Side-chain recognition at a loop-rich site on a nuclease-family protein

An arginine stands on a surface loop of the target, an endonuclease/exonuclease/phosphatase family protein, just ahead of a leucine, an aspartate, a valine and a short helical turn. A 92-residue minibinder was modelled against this stretch and the neighbouring loops.

Target sequence: MKTEKWYWIYIFLILGNLSYSQNLKLMSYNIRLDVASDGQNAWPVRKDFFASQIQFYEPDIMGVQEAMPNQVLDLEQMLPQYNQVGIGREGKGKGESSNIFYKNENLEVVETNTFWLSDTPDSISKGWDAACHRVCTYALFREIDSNTLFWVFNTHLDHVGIEARVKAIALILSKIDQLNTANYPVVLMGDFNLEPEDKSIIDLKKKMNDARELSVKSAFGPIGTFNNFEFDKPVTKRIDYIFISKNAKLEVKKYAVLTDSKNLRYPSDHFPVYVEIK

Starting binder: EEYDPMEAANELLAKAQKLKALGATPKVINRALFDAGKKYGYEDDQLYESSNELVAEVYGDDDYDYYDYWITEDEQDAVDPEALRALVEKAE

This is the structural model for those sequences.
């Protein structure tokens, strides 16, 4: 009886320590900021359907782009199983943010910060030829059950500045190298405002793997990710990505661009990129 | 003060169309829409996006020239407010 008690404790500890397998669901989602010009596609009209989509797929990590402070608050209220990190690009709780939402029962944040895509990343600043301020938010996560660690970087590159997009990618890669001294897996996601044929994306793929190309199952959904709220047009412009570091011994099981709609309307002017990894 | 997003979008679009008919340039219209949108309680990021999109809608022929009419935040800030005021007075 006493020896059986110690035996169960020993087995429990061994099984907990031997669990290296994790099935992570990753999502990148430009959620389109709350803006009056959207009319019947404005956030107040679409937020309930947006939240129901997230509740259905239940990503472990969701990097969002274009989140205004009121949208972050709405998502926190509608998605109570998630916590988030991220700072608005105008500082002081203002401006768009590239938040990382994560399931709080499964993941804990070890380290997080937001930096500006500029020559002065530690200060609120506009980079190179960018039209507006741009940020990257990152976190080092610990998966609670397995005690495994991985980085997530989430960004939204400038839509106007060509030099800004090139230099922002270089800065993000440099920051990854600086921070990831322990050589943990790295996920880099977001709205790059660059198509796959762009030299910057081709060069980025020399450093990190495009999850679409890694997927064991054939990629699902359209090639494009930017729908512009145009339900009646093919979506061919791919500008949203999930990249995985080459040191990651992870299998990308599935990749999809999710095209869910309700009443002939989309939850955003971008489709989410959805990835399952083991 | 709360507002209906559809009414706000329609009001701002109508303002852009009226100013275009009065001969305002795209940059002047852009700034006018930014300023007019402040009464709806939007932040500067929201106003910047809205003003650029509405100008692009008024002048754009299709999706591929959409960004031809977008201006930077610095260009929007540089628009002379007296040029805008003069046009508004002519519209009255």
């Amino acid at each position: 009886m006493k020896t059986e008690k110690w035996y169960w404790i020993y087995i429990f500890l061994i099984l907990g320590n031997l669990s290296y397998s994790q099935n992570l669901k990753l999502m990148s989602y430009n959620i389109r900021l709350d803006v009056a010009s959207d009319g019947q596609n404005a956030w107040p009209v679409r937020k309930d359907f947006f939240a129901s989509q997230i509740q259905f797929y239940e990503p472990d990590i969701m990097g969002v782009q274009e989140a205004m402070p009121n949208q972050v608050l709405d998502l926190e209220q509608m998605l109570p199983q998630y916590n988030q990190v991220g700072i608005g690009r105008e500082g002081k709780g203002k401006g768009e943010s590239s938040n990382i939402f994560y399931k709080n029962e499964n993941l804990e944040v070890v380290e997080t910060n937001t930096f500006w895509l500029s020559d002065t990343p530690d200060s609120i600043s506009k980079g190179w030829d960018a039209a507006c301020h741009r940020v990257c938010t990152y976190a080092l996560f610990r998966e609670i059950d397995s005690n495994t660690l991985f980085w997530v970087f989430n960004t939204h590159l400038d839509h106007v500045g060509i030099e800004a997009r090139v230099k922002a990618i270089a800065l993000i890669l440099s920051k990854i190298d600086q921070l990831n001294t322990a050589n943990y897996p790295v996920v880099l996601m977001g709205d790059f405002n660059l198509e796959p044929e762009d030299k910057s994306i081709i060069d980025l793929k020399k450093k990190m793997n495009d999850a679409r190309e890694l997927s064991v199952k054939s990629a699902f959904g359209p090639i494009g990710t930017f729908n512009n709220f145009e339900f009646d047009k093919p979506v061919t412009k791919r500008i949203d990505y999930i990249f995985i570091s080459k040191n990651a011994k992870l299998e990308v099981k599935k990749y999809a661009v999710l095209t869910d709609s309700k009443n002939l309307r989309y939850p955003s002017d971008h489709f989410p990129v959805y990835v399952e990894i083991k | 003060e709360e507002y209906d997003p559809m009414e706000a979008a329609n009001e701002l679009l109508a303002k852009a169309q009226k100013l275009k008919a009065l001969g305002a340039t795209p940059k002047v219209i852009n700034r006018a829409l930014f300023d007019a949108g402040k009464k709806y309680g939007y932040e500067d990021d929201q106003l910047y996006e809205s003003s650029n999109e509405l100008v692009a809608e008024v002048y754009g022929d299709d999706d591929y020239d959409y960004y031809d009419y977008w201006i930077t935040e610095d260009e929007q800030d540089a628009v002379d407010p007296e040029a805008l005021r003069a046009l508004v007075e002519k519209a009255e």

All structures were computed, and every verdict on binding came from a prediction about the interface, not a measurement. Each trial altered the best binder so far, called the reference, and was compared with it.

The first trial was D45P. In the binder's third helix, Asp45 formed a salt bridge with the target's Arg89, lay against Met68 and Glu96, and hydrogen bonded to the Glu96 backbone. The change was predicted to be damaging. No reliable binding arrangement emerged, perhaps because proline has neither a charge for the arginine nor a backbone NH to donate.

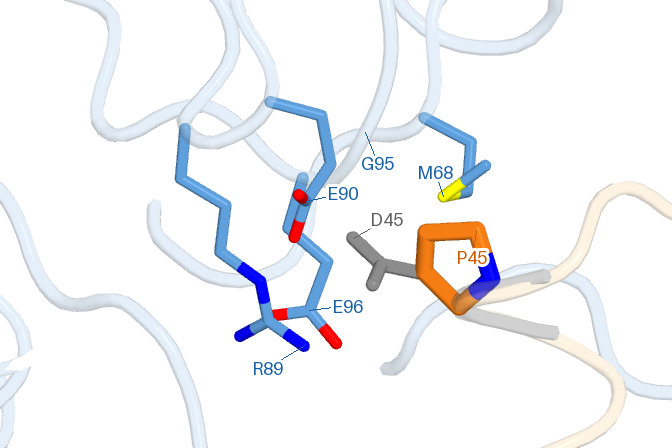
D45P beside the target's Met68, Arg89 and Glu96, with the old side chain gray, the new one orange and target residues blue. The close-ups each come from a single predicted structure, whose polar contacts are dashed; the discussion ignores those that don't recur across predictions.

E2Y replaced a glutamate near the binder's amino terminus that made no consistent contact. It was predicted to be tolerated, with no real gain, and was not kept. The tyrosine also stayed clear of the target.

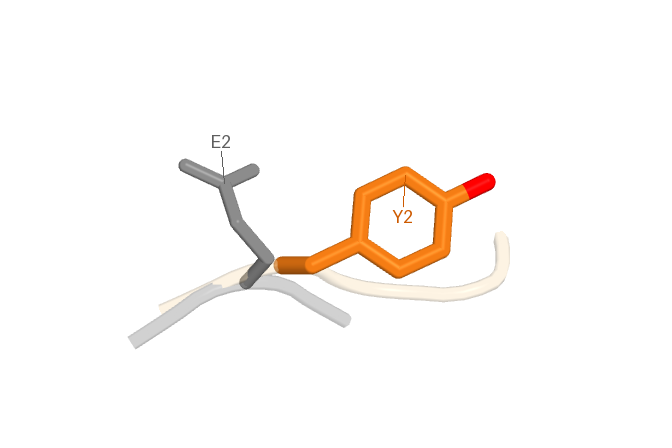
E2Y, with no target residue near enough to be drawn.

E43N+D45S altered Asp45 together with the loop residue Glu43, which rested on the target's Met68 and Pro69 and hydrogen bonded to the Gly95 backbone. The prediction was that the pair would be damaging. The binder could not be placed with confidence, possibly because both acidic groups were gone.

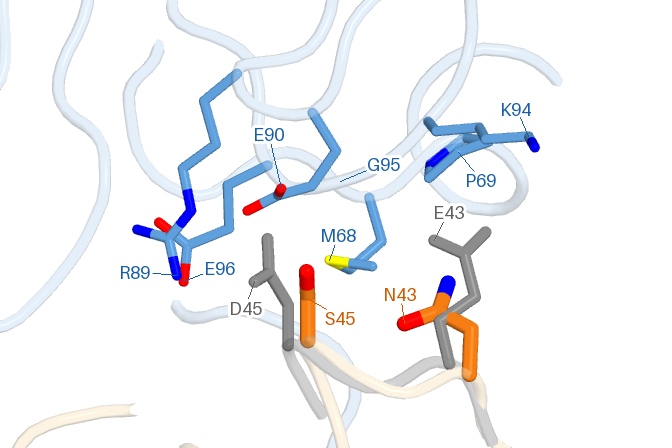
E43N+D45S near the target's Met68, Pro69, Arg89 and Gly95.

E53P removed a third-helix glutamate that paired with the target's Arg32, close to the like charge of Asp38. This was predicted to be damaging and left the complex uncertain. Proline could not make the salt bridge and probably disturbed the helix.

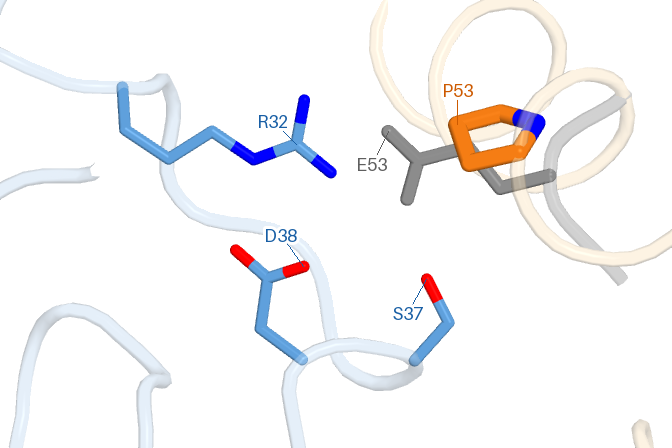
E53P facing the target's Arg32, Ser37 and Asp38.

S50Q+E53D shortened that same acid and lengthened Ser50, which only grazed the target's Val35 and Ser37. Predicted to be advantageous, the pair became the reference. Gln50 lay against both residues and hydrogen bonded to the backbone of Ala36 and Ser37, while Asp53 kept the Arg32 salt bridge. Glutamine plausibly spanned a gap that serine could not, although neither change was tested alone.

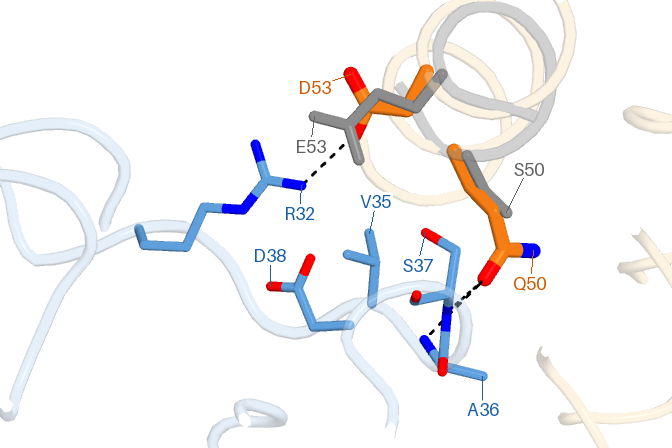
S50Q+E53D along the target's Arg32, Val35, Ala36 and Ser37.

E43K+L54E reversed the charge of Glu43, now also touching the target's Lys94, and put an acid in place of Leu54, which rested on Ser37. The two were predicted to be severely damaging, and no dependable complex was found. Lys43 may have been repelled by the target's Lys94, or Glu54 by its Asp38.

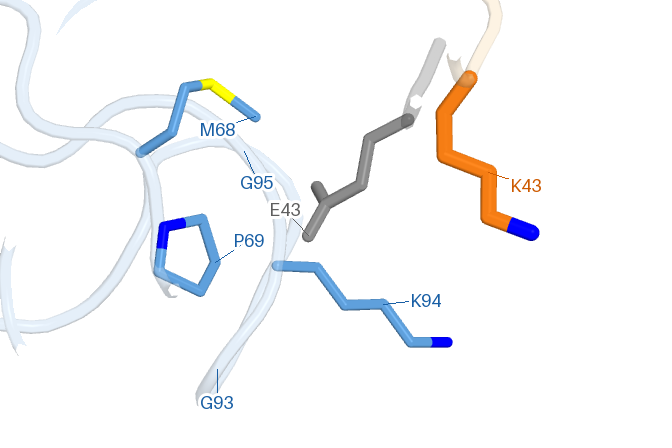
E43K near the target's Met68, Pro69, Lys94 and Gly95.

E2Y was tried on the new reference, where Glu2 still had no regular partner. It was predicted to be tolerated but brought no benefit, and the tyrosine again remained away from the interface.

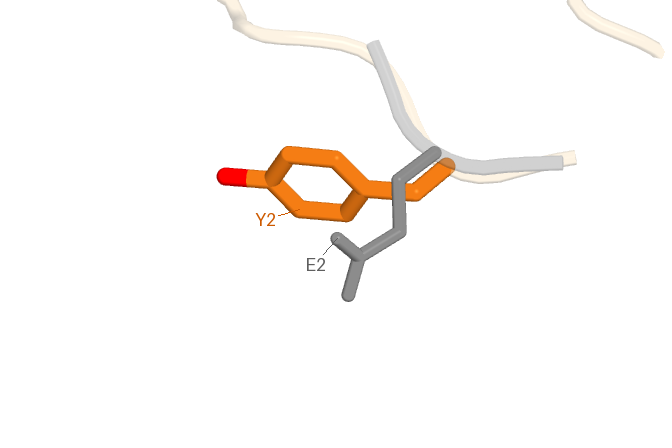
E2Y, with no target residue within drawing distance.

A9Y+E73R changed two distant positions. Ala9, in the first helix, touched the target's Ser37. Glu73, in the fourth, paired with Lys126 and contacted Ala131 and Cys132, but lay near the acidic Glu90. The combination was predicted to be advantageous and was carried forward. Tyr9 rested on Ser37, and the binder's Asp53 gained a hydrogen bond to that serine, while Arg73 merely brushed Glu90 and Ala131. Fuller packing or relief of repulsion may have outweighed the lost salt bridge.

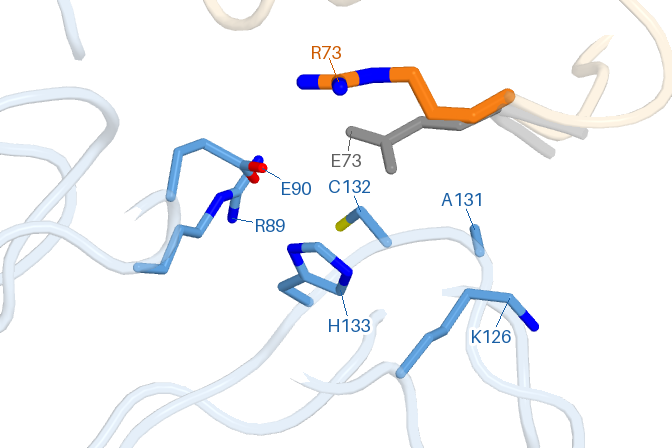
E73R near the target's Glu90, Lys126 and Ala131.

E43I+D74A took away two acids: Glu43, lying against the target's Met68, Pro69 and Lys94, and Asp74, by then only marginally in touch with Lys126. The predicted effect was severely damaging, with no trustworthy placement of the binder. Glu43 had more contacts to lose and was the likelier cause.

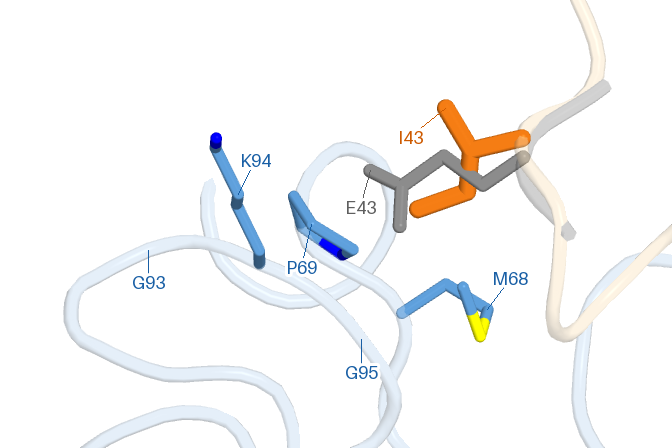
E43I beside the target's Met68, Pro69, Lys94 and Gly95.

E2Y was then applied to this reference, in which Glu2 remained free of steady contacts. Once more it was predicted to be tolerated and was not retained. Tyr2 skimmed the target's Asp34 and Asn70, apparently too lightly to matter.

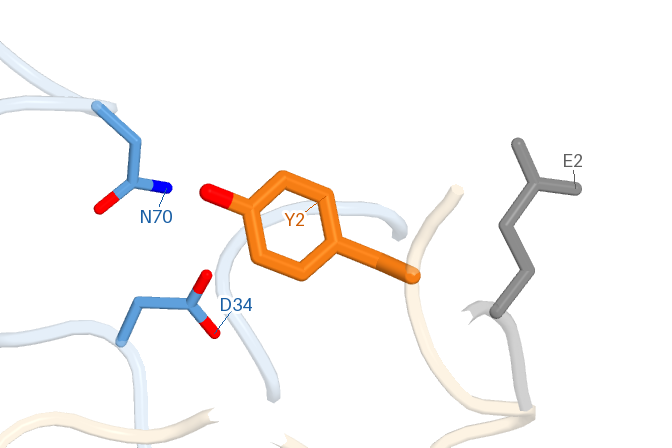
E2Y near the target's Asp34 and Asn70.

E43D+E49Y shortened Glu43 and replaced Glu49, a third-helix residue that paired with the target's Arg32 and lay on Leu33 and Val35. Together they were predicted to be damaging. Asp43 kept Met68 and the Gly95 hydrogen bond but no longer reached Pro69 or Lys94. Tyr49 stayed on Leu33 and hydrogen bonded to Arg134, which seemingly did not repay the shorter reach at 43 and the lost salt bridge.

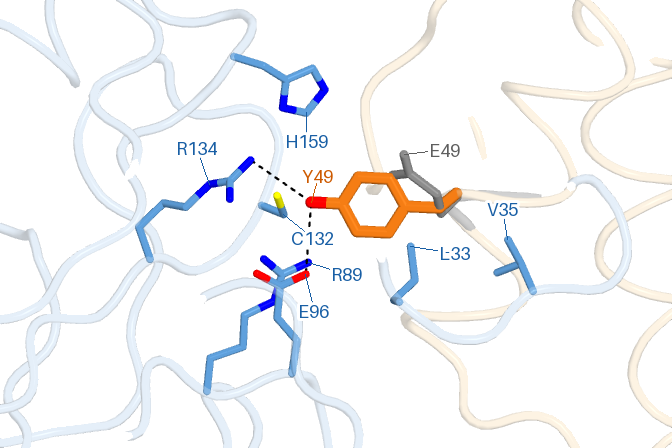
E49Y among the target's Leu33, Val35 and Arg134.

D45Y+D53Q neutralised the partners of the target's two arginines, Arg89 and Arg32 respectively. The outcome was predicted to be damaging. Tyr45 left the contacts of the aspartate behind and touched Cys132 instead, while Gln53 hydrogen bonded to Arg32 and Ser37. Neutral side chains were probably poor substitutes for the ion pairs.

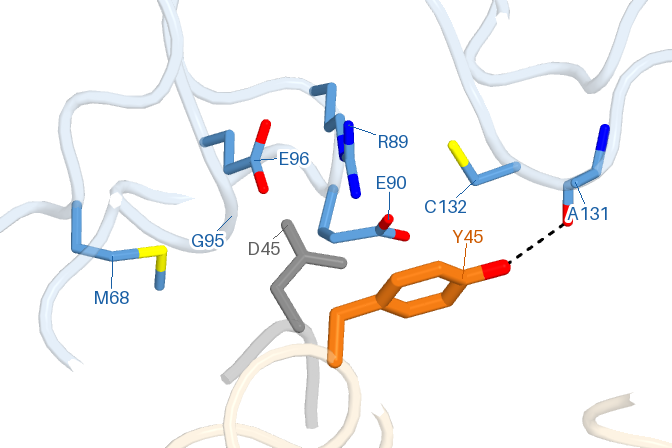
D45Y near the target's Met68, Arg89, Glu96 and Cys132.

Y48V+T72L involved the binder's Tyr48, which lightly touched the target's Ala131 and Cys132, and the loop residue Thr72, which sat on Ala131. These changes were predicted to be damaging. Neither new side chain held a contact, and the binder's Tyr67 came away from His159, suggesting that this flank had loosened.

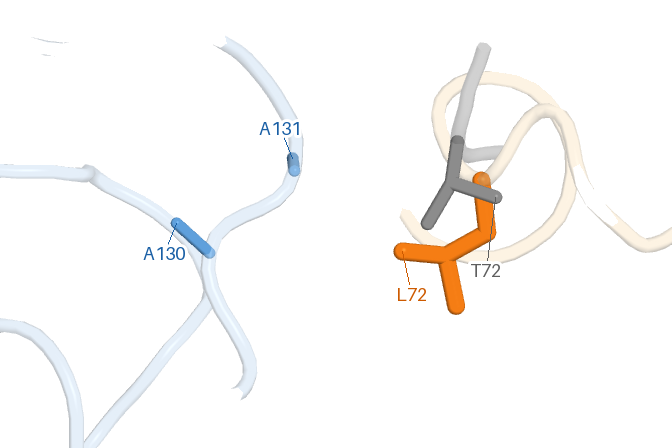
T72L beside the target's Ala130 and Ala131.

Y9A+D53E restored two starting residues in place of Tyr9 and Asp53, both in contact with the target's Ser37. The reversal was predicted to be damaging. Ala9 still touched the serine and Glu53 still paired with Arg32, but position 53 lost its hydrogen bond and packing with Ser37. The shorter acid, the larger ring or both may therefore have suited this spot.

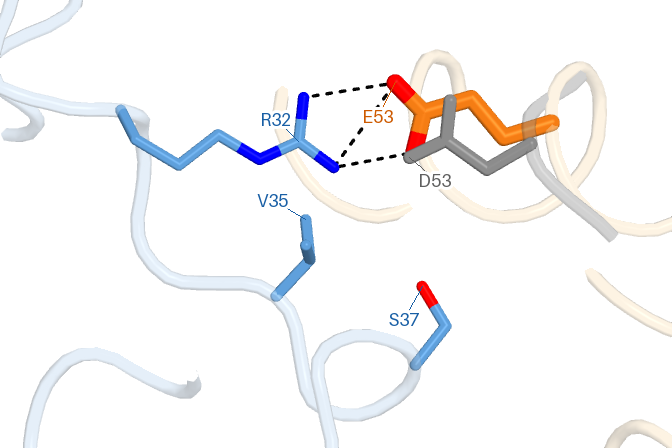
D53E facing the target's Arg32, Val35 and Ser37.

A8M enlarged a first-helix alanine that only just reached the target's Ala36. It was predicted to be tolerated, leaving the reference unchanged. Met8 settled against Ala36, but the added contact appeared to be worth little.

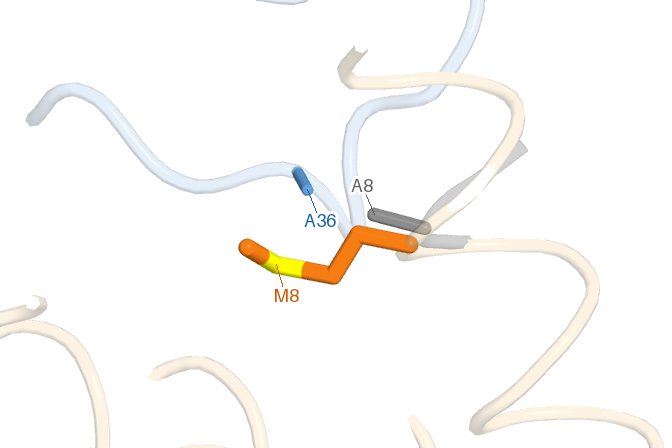
A8M next to the target's Ala36.

L54Q put an amide in place of the leucine lying on the target's Ser37. On its own, this change was predicted to be damaging. Gln54 made no lasting contact, and the binder's Tyr42 and Gln50 lost their packing on Ala36 and Val35 respectively. The nonpolar leucine probably helped seat its neighbours.

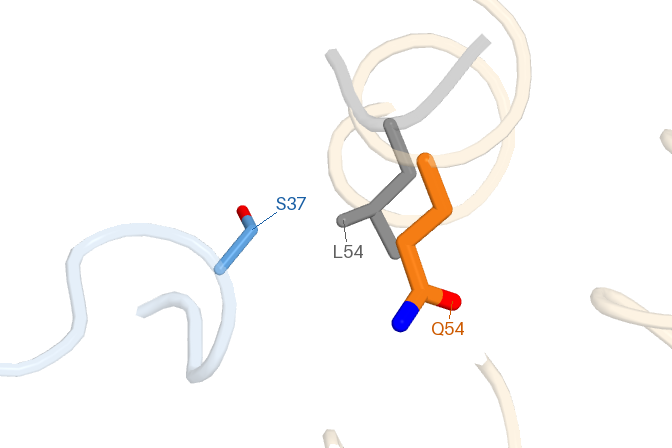
L54Q next to the target's Ser37.

Y42F removed the hydroxyl of a loop tyrosine that lay on the target's Val35 and Ala36 and hydrogen bonded to the Ala36 backbone. It was predicted to be strongly advantageous and became the reference. Phe42 kept only the packing on Ala36, while the binder's Tyr3 gained a hydrogen bond to the Val35 backbone and its Pro5 met the target's Pro44. Losing the hydroxyl may have let the amino terminus settle closer, though the contacts did not fully explain so large a gain.

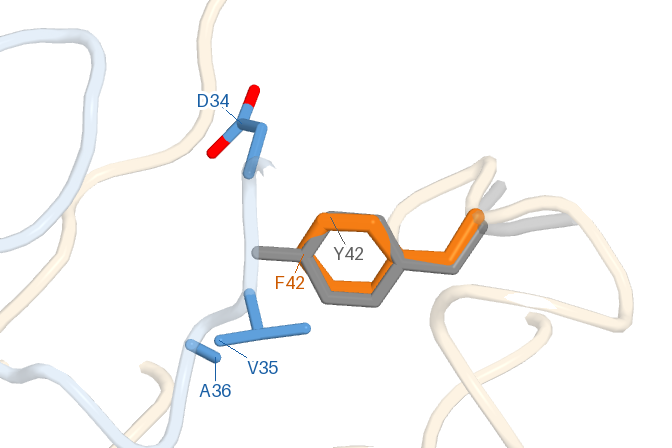
Y42F beside the target's Asp34, Val35 and Ala36.

The best design carried A9Y+Y42F+S50Q+E53D+E73R and was predicted to bind far better than the starting one, with a confidently modelled interface.

Final binder: EEYDPMEAYNELLAKAQKLKALGATPKVINRALFDAGKKYGFEDDQLYEQSNDLVAEVYGDDDYDYYDYWITRDEQDAVDPEALRALVEKAE

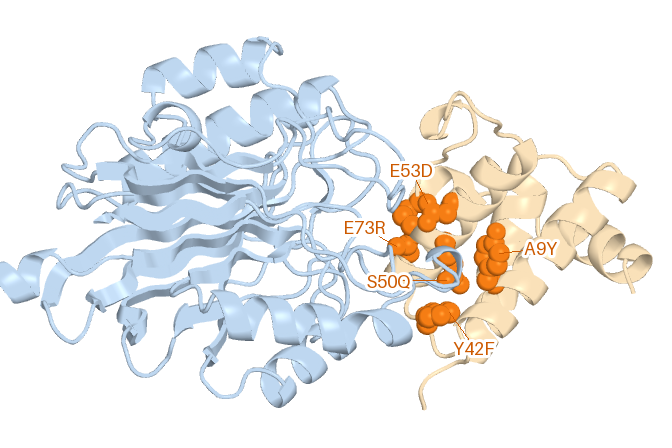
The final complex, with the target pale blue, the binder pale orange and the side chains that differ from the start as orange spheres.

For this target, the predictions favor acids at binder positions 49 and 53 facing Arg32, aspartate at 45 facing Arg89, and a full-length glutamate at 43 across Met68, Pro69 and Lys94. Around the target's Val35 to Ser37, they favor phenylalanine at 42 and leucine at 54, each tested singly, together with Gln50, Asp53 and Tyr9, which were tested only in pairs. The binder's Tyr3, Pro5 and Met6 extended the modelled interface, and its Tyr67 and Trp70 covered the target's His159. Arg73 held no steady contact in the end, and extra bulk at 2 or 8 offered no predicted gain. The predictions argue against proline at 45 or 53, a polar residue at 54, the tyrosine hydroxyl at 42, replacing Tyr48 and Thr72 together with aliphatic residues, and combinations that strip the charge from the central acids.